# Shaping a nanobody against sporulation initiation phosphotransferase F

A helical lysine stands out at this site on sporulation initiation phosphotransferase F, offering a binder a positive charge, a hydrocarbon stem and an accessible backbone beside a patch of isoleucines. All structures and outcomes here are computed, and none has been tested experimentally.

Target sequence: MKKAKLLIIDDEQELVTTLAERLNLRGYDANGVTSFSEAITFIKQIPDVIILDIGLQDTDGLEVLKRIKEINPSIQVIMLSGYGDNERINKSLQNGAFDYLIKPVDIEELVSKINSAKLKKEEME

Starting nanobody: QLQLVESGGGLVQAGGSMRLSCAASRNIDDYLMGWHRQAPGKQRELVAKIFGLSIYYADSVKGRFTISRDNTKNTVYLQMNSLKVEDTAVYYCAATDVITFDKYWGQGTQVTVSS

In silico complex, binder last:
């Protein structure tokens, strides 16, 4: 079985580095970036699941979601959100996000959602 | 300003093959490139698109058409095999900047498939 390819997009460097490392220890192929422009190189290689911060500093995370789905709708997106973002979470789900998590990230909850997202991607193929 | 110039269209018999080319005026690595077509009396429709390893085909052309790109020539191709009369249309090259989402269109090339 091929490792699931994961891409984490969040403007917090410590978060993307730490989360990618923890996911890699669990057998994933995870990379973290802090901007959408840095993400483009990885998106070209078709990640299975993108973990996307809704509150990116320079770019609206909802717009990033739409651009990812325009490029390749089979890529599954899990949103990361802070408290109080219910409207943006709902819009993300309406625009094709697979699911969401509230920060701070619980790694076991994230892994469960990644595995479910990977199964959905396989059903679409 | 990205400019797109299509070529390779013309008249072909049903069952035949044809290759369209779309030459871009600059590097296309970070563009979502695509082919659309518009048949007489119909709305323009997406035929195929490509970005990195991501490739999409409309159901009506799957297995018959192949999109490809040569980034060293800033060119995108559409190989059309097993052509049908219903493939007759003006074919347009499109590019979407994946950072800005600005869109660019070529002027189109006519493909006519005769029975």
């Amino acid at each position: 079985m091929k490792k699931a390819k994961l891409l984490i997009i969040d403007d917090e460097q410590e978060l993307v580095t730490t989360l990618a490392e923890r996911l890699n220890l669990r057998g994933y192929d995870a990379n973290g970036v802090t901007s959408f422009s840095e993400a483009i190189t990885f998106i070209k290689q078709i990640p299975d699941v993108i973990i996307l911060d809704i509150g990116l500093q320079d770019t609206d995370g909802l717009e990033v979601l739409k651009r990812i789905k325009e490029i390749n709708p089979s890529i599954q997106v899990i949103m990361l959100s802070g408290y109080g973002d219910n409207e943006r979470i709902n819009k993300s789900l309406q625009n094709g996000a697979f699911d969401y998590l509230i920060k701070p990230v619980d790694i076991e909850e994230l892994v469960s959602k990644i595995n479910s997202a990977k199964l959905k991607k396989e059903e679409m193929e | 300003q990205l400019q797109l110039v299509e070529s390779g269209g013309g008249l072909v018999q049903a069952g035949g093959s044809m290759r369209l080319s779309c030459a871009a005026s600059r590097n296309i690595d970070d563009y979502l490139m695509g082919w659309h077509r518009q048949a007489p009396g119909k709305q323009r429709e997406l035929v195929a698109k490509i970005f990195g390893l991501s490739i999409y085909y409309a159901d009506s052309v799957k297995g018959r058409f192949t999109i490809s790109r040569d980034n060293t020539k800033n060119t995108v191709y559409l190989q059309m095999n097993s052509l049908k009369v219903e493939d007759t249309a003006v074919y347009y090259c499109a590019a979407t900047d994946v950072i800005t989402f600005d869109k660019y269109w070529g002027q189109g090339t006519q493909v006519t498939v005769s029975s």

Numbering runs sequentially along each chain, not by an antibody scheme.

The lysine is target K44. Initially, binder D29 hydrogen-bonds to it through the backbone, D30 forms a salt bridge with it, and L53 pairs with its backbone. Binder F51 and V98 cover target I40 and I71, while binder L32, K49, I99 and F101 meet the region around target R67 and E70. Each trial modifies the best design so far, called the reference.

## The isoleucine patch and the CDR2 edge

Trial 1. How is V98Y expected to bind relative to the reference?

Result: Likely much impaired. In CDR3, binder V98 rests against target I40 and I71. With tyrosine, the nanobody has no reliable placement, perhaps because this nonpolar patch accommodates a hydroxyl poorly.

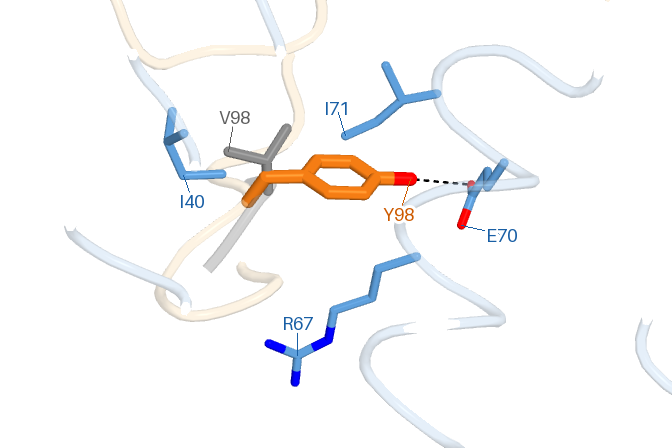
V98Y with target I40, R67, E70 and I71; close-ups show the old side chain in gray, the new in orange and target residues in blue. The close-ups each come from a single predicted structure, whose polar contacts are dashed; some don't hold up in repeat predictions, and the text doesn't count them.

Trial 2. What is the call on L53V: keep, cut or indifferent?

Result: Cut; predicted binding worsens. In CDR2, binder L53 lies against target Q45 and I46. Valine retains only the I46 contact and loses the backbone bond to K44, possibly because branching close to the main chain disturbs the loop.

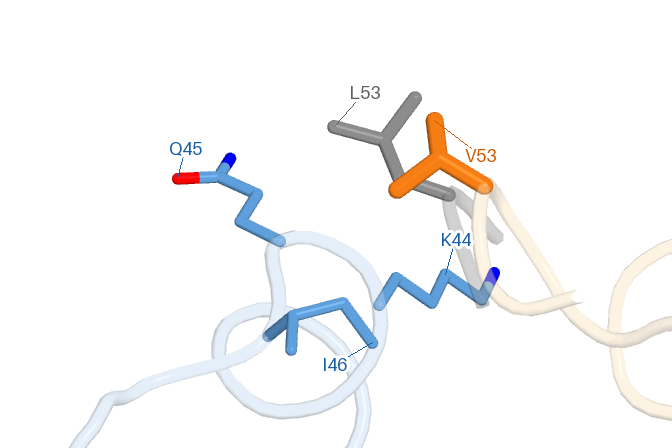
L53V with target K44, Q45 and I46.

Trial 3. Briefly, what does L53F do to binding?

Result: Impairs it, in the prediction. Phenylalanine preserves the backbone bond to target K44 and contact with I46, but leaves Q45. Elsewhere, binder K103 gains a salt bridge to target E70 while binder I99 loses target I40, suggesting that the ring shifts the wider fit.

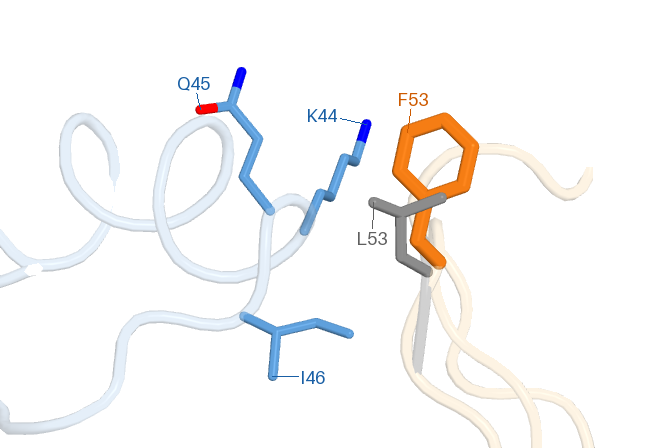
L53F beside target K44, Q45 and I46.

Trial 4. Is D29Y/S54H an upgrade or a downgrade?

Result: A predicted downgrade. Binder Y29 adds packing and further hydrogen bonding at target K44. Binder H54 keeps serine's interactions with target N72, bonds to the I43 backbone and reaches I46, I71 and I75. These richer contacts do not explain the decline.

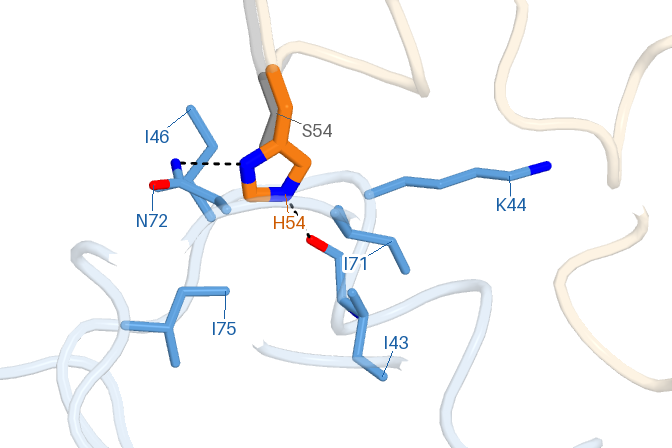
S54H among target I43, K44, I46, I71, N72 and I75.

Trial 5. Would the nanobody bind better or worse after D29F/F51Y?

Result: Far worse, as modelled. Binder F51 sits against target I40, K44 and I71, and binder D29 bonds to K44. The variant cannot be placed confidently. A hydroxyl among isoleucines could be costly, but so could losing an acid near the lysine.

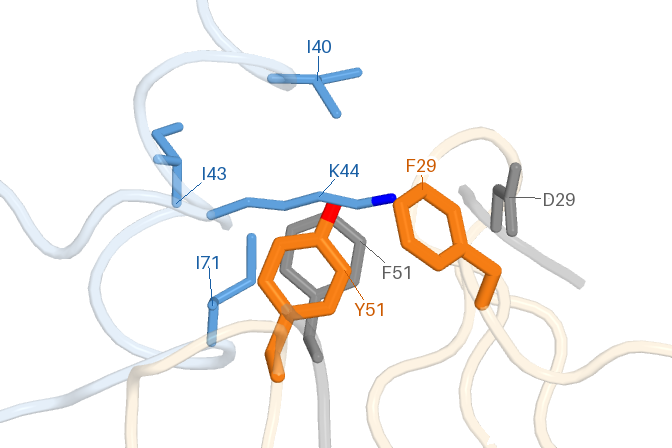
D29F/F51Y with target I40, I43, K44 and I71.

## Where the loops meet the helices

Trial 6. What binding outcome is expected from F51Y/I99Y?

Result: Likely far weaker than the reference. Binder I99 touches target S37 and I40, and its backbone bonds to R67. With both tyrosines, no dependable arrangement emerges. F51Y is shared with the previous trial, making it a suspect, though it is not isolated.

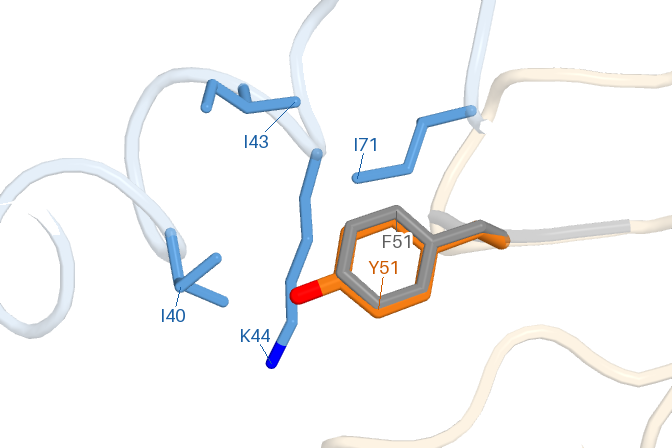
F51Y laid onto the earlier design's pose, with target I40, I43, K44 and I71.

Trial 7. Keep, cut or indifferent for I99L/F101Y?

Result: Keep; predicted binding improves, and both replacements enter the reference. Binder L99 retains isoleucine's contacts and also reaches target F36, so its different branching may suit this surface. Binder Y101 stays against target R67 but here lacks phenylalanine's contact with E70. Either replacement could supply the gain.

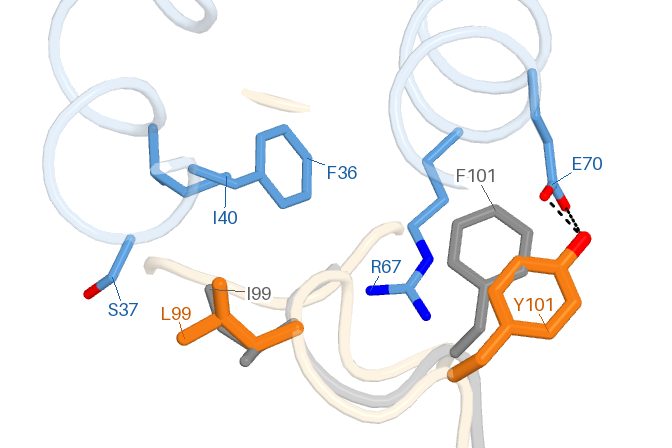
I99L/F101Y with target F36, S37, I40, R67 and E70.

Trial 8. In short, how does D29G/F51R affect binding?

Result: It is predicted to impair it severely. Binder D29 and F51 both meet target K44 in the reference, but the variant finds no convincing position. Arginine may bring unfavorable charge near that lysine, while glycine may loosen CDR1.

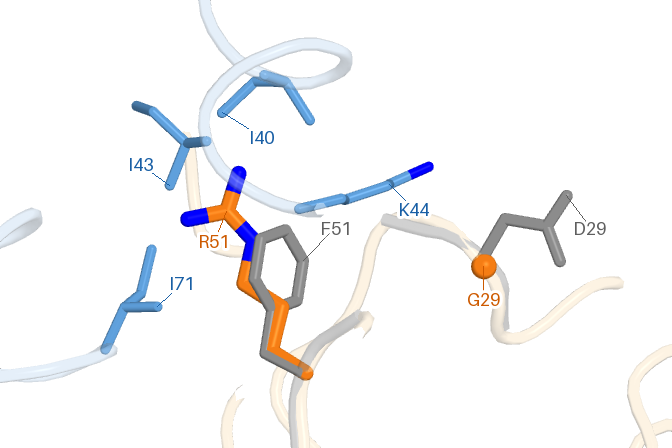
D29G/F51R laid onto the earlier design's pose, with target I40, I43, K44 and I71.

Trial 9. Does L32Y/F51M make an upgrade or a downgrade?

Result: A large computed downgrade. Binder L32 leans on target E70, and binder F51 on target K44 and I71. The variant's placement is too uncertain to read contacts. Crowding by tyrosine and loss of the flat ring at 51 are both plausible causes.

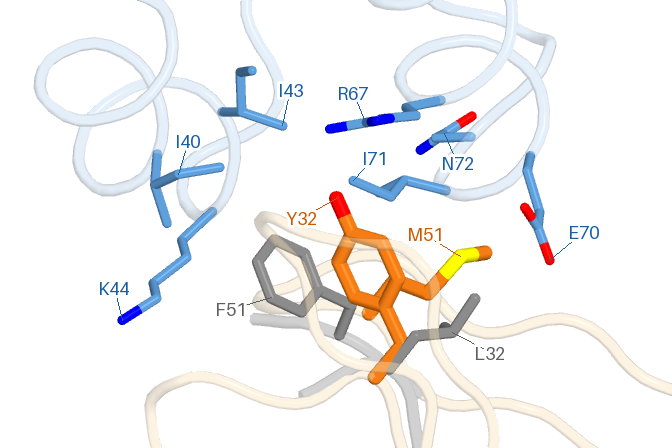
L32Y/F51M laid onto the earlier design's pose, with target residues including I40, K44, E70 and I71.

Trial 10. Is binding better or worse after L99Q?

Result: Worse, according to the prediction. Glutamine keeps the contacts with target S37, I40 and R67 but loses F36, and binder D29 loses its bond to target K44. A polar amide probably suits this largely nonpolar spot less well than leucine.

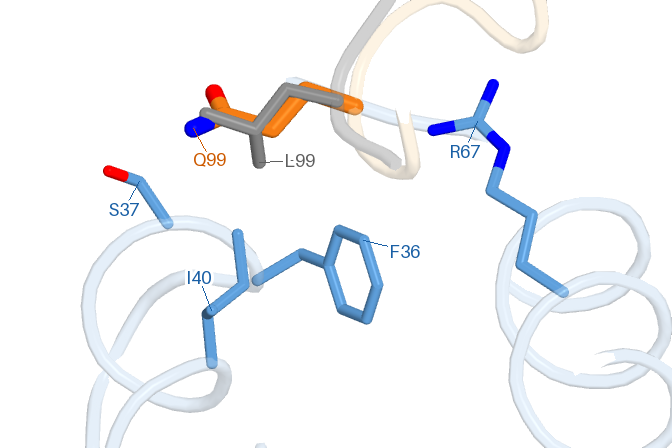
L99Q with target F36, S37, I40 and R67.

Trial 11. How should F51V/Y101F compare with the reference?

Result: Binding is expected to be greatly impaired, with no trustworthy bound arrangement. Valine may be too short to span target K44 and I71 as binder F51 does. Phenylalanine at binder position 101 already fits against target R67 in the starting design, so F51V is the likelier cause.

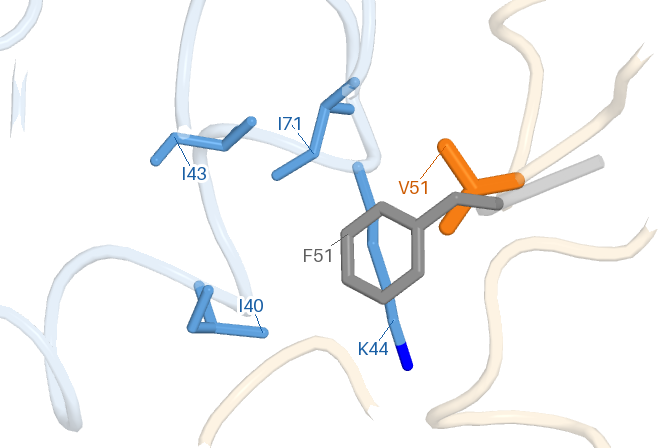
F51V with target I40, I43, K44 and I71.

Trial 12. What is the call on K49N/L53N?

Result: Cut; modelled binding worsens sharply, and the nanobody's position becomes uncertain. Binder K49 bonds to the backbone of target E70, which the shorter asparagine may not reach. Asparagine at binder position 53 also offers less nonpolar surface to target I46. The effects cannot be separated.

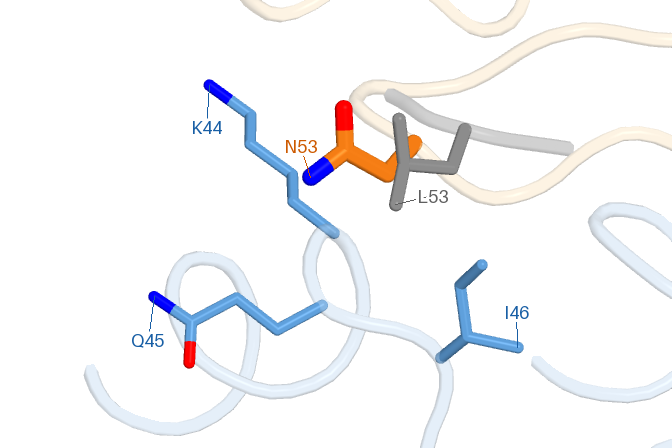
L53N with target K44, Q45 and I46.

Trial 13. Briefly, V98F and binding?

Result: Essentially no predicted effect, so valine stays. Beyond target I40 and I71, phenylalanine reaches F36, I43 and R67, and its backbone bonds to R67. Binder D30 also gains contact with target I40. These additions bring no clear advantage, but tolerance of this ring suggests that tyrosine's problem in trial 1 is its hydroxyl.

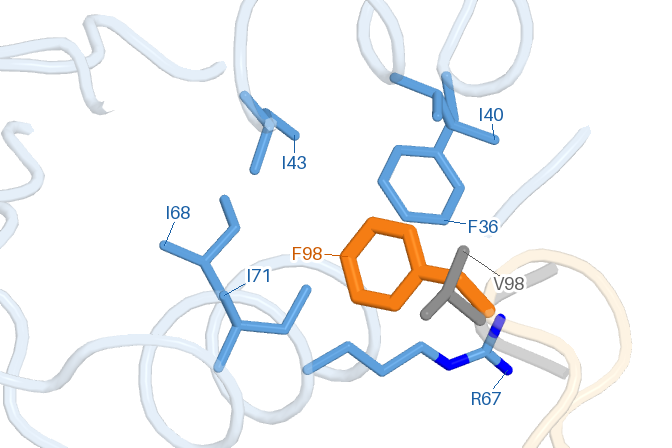
V98F among target F36, I40, I43, R67, I68 and I71.

## The target loops and the neighboring helical face

Trial 14. Is L53E/Y56I an upgrade or a downgrade?

Result: A predicted upgrade, and both replacements carry forward. Binder E53 keeps the backbone bond to target K44 and contact with I46, though not Q45; its charge may suit the nearby lysine. Binder Y56 has no steady contact, whereas I56 grazes target I71, N72 and P73. Binder S54 also gains contact with target I46 and a bond to the I71 backbone. CDR2 may settle better overall, but neither replacement earns sole credit.

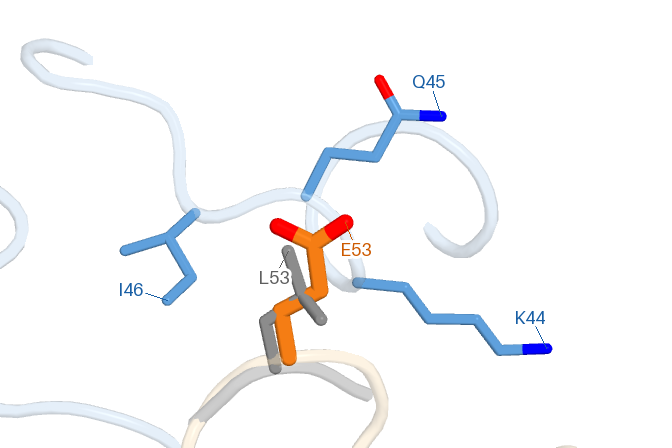
L53E with target K44, Q45 and I46.

Trial 15. Would the nanobody bind better or worse after Y101W?

Result: Better, as computed, and W101 joins the reference. By this stage, binder Y101 lies against target R67 and E70 and hydrogen-bonds to E70. Tryptophan preserves these interactions and extends to I71, although binder L99 loses target I40. The indole probably helps by combining a broader surface with a hydrogen-bond donor.

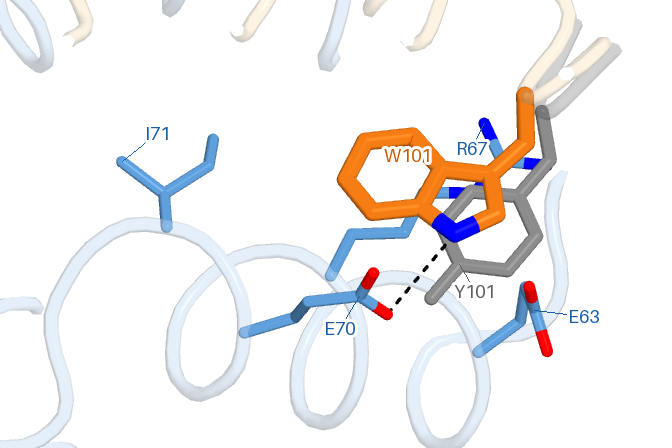
Y101W with target E63, R67, E70 and I71.

Trial 16. What is expected of S54Q/L99K relative to the reference?

Result: Binding is likely much impaired. Binder Q54 keeps serine's contacts with target I46 and N72 and adds a bond to the I43 backbone. Binder K99, however, loses target S37 and the backbone bond to R67, which it now only brushes. Repulsion between lysine and arginine may contribute, though S54Q could too.

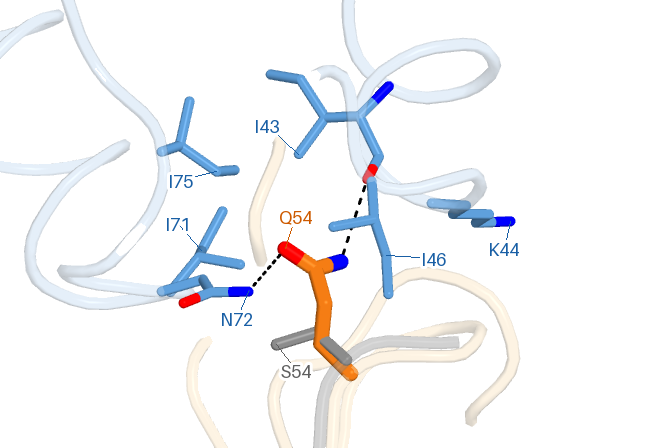
S54Q among target I43, K44, I46, I71, N72 and I75.

Trial 17. Keep, cut or indifferent for F51W/L99G?

Result: Cut; predicted binding falls steeply. Binder W51 covers target I40, I43, K44 and I71, just as phenylalanine does. Binder G99 loses target S37 and the bond to R67, leaving only a glancing contact there. This points toward the glycine, without clearing tryptophan.

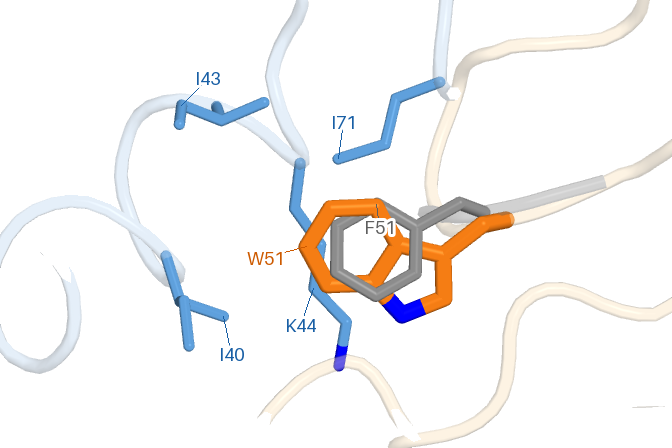
F51W with target I40, I43, K44 and I71.

## The whole interface

The best design is that of trial 15, carrying L53E/Y56I/I99L/F101W relative to the start. Its predicted binding is far better, and its interface is confidently modelled.

Final sequence: QLQLVESGGGLVQAGGSMRLSCAASRNIDDYLMGWHRQAPGKQRELVAKIFGESIIYADSVKGRFTISRDNTKNTVYLQMNSLKVEDTAVYYCAATDVLTWDKYWGQGTQVTVSS

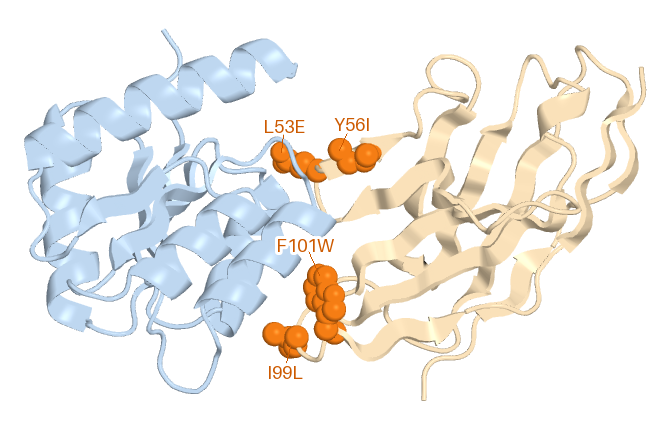
The final complex, with the target pale blue, the binder pale orange and side chains that differ from the start as orange spheres.

## What this target wants

The predictions favor a nonpolar center: binder F51 over target I40, I43, K44 and I71, with valine or phenylalanine at binder position 98. They favor leucine at 99, with its backbone bonded to target R67, and tryptophan at 101, spanning target R67, E70 and I71.

Around that center, the favored design holds target K44 with binder D30's charge and the backbones of D29 and E53. Binder L32 rests on target E70, whose backbone bonds to binder K49 and whose charge pairs with binder K103. Small, polar S54 on the binder meets target N72, and binder I56, favored together with E53, rests on target P73.

The predictions argue against tyrosine at binder position 98, glutamine at 99, and valine or phenylalanine at 53. They also disfavor replacing F51 or K49, enlarging S54, and putting lysine or glycine at 99, although that evidence comes only from paired replacements. Extra contacts alone do not ensure better predicted binding.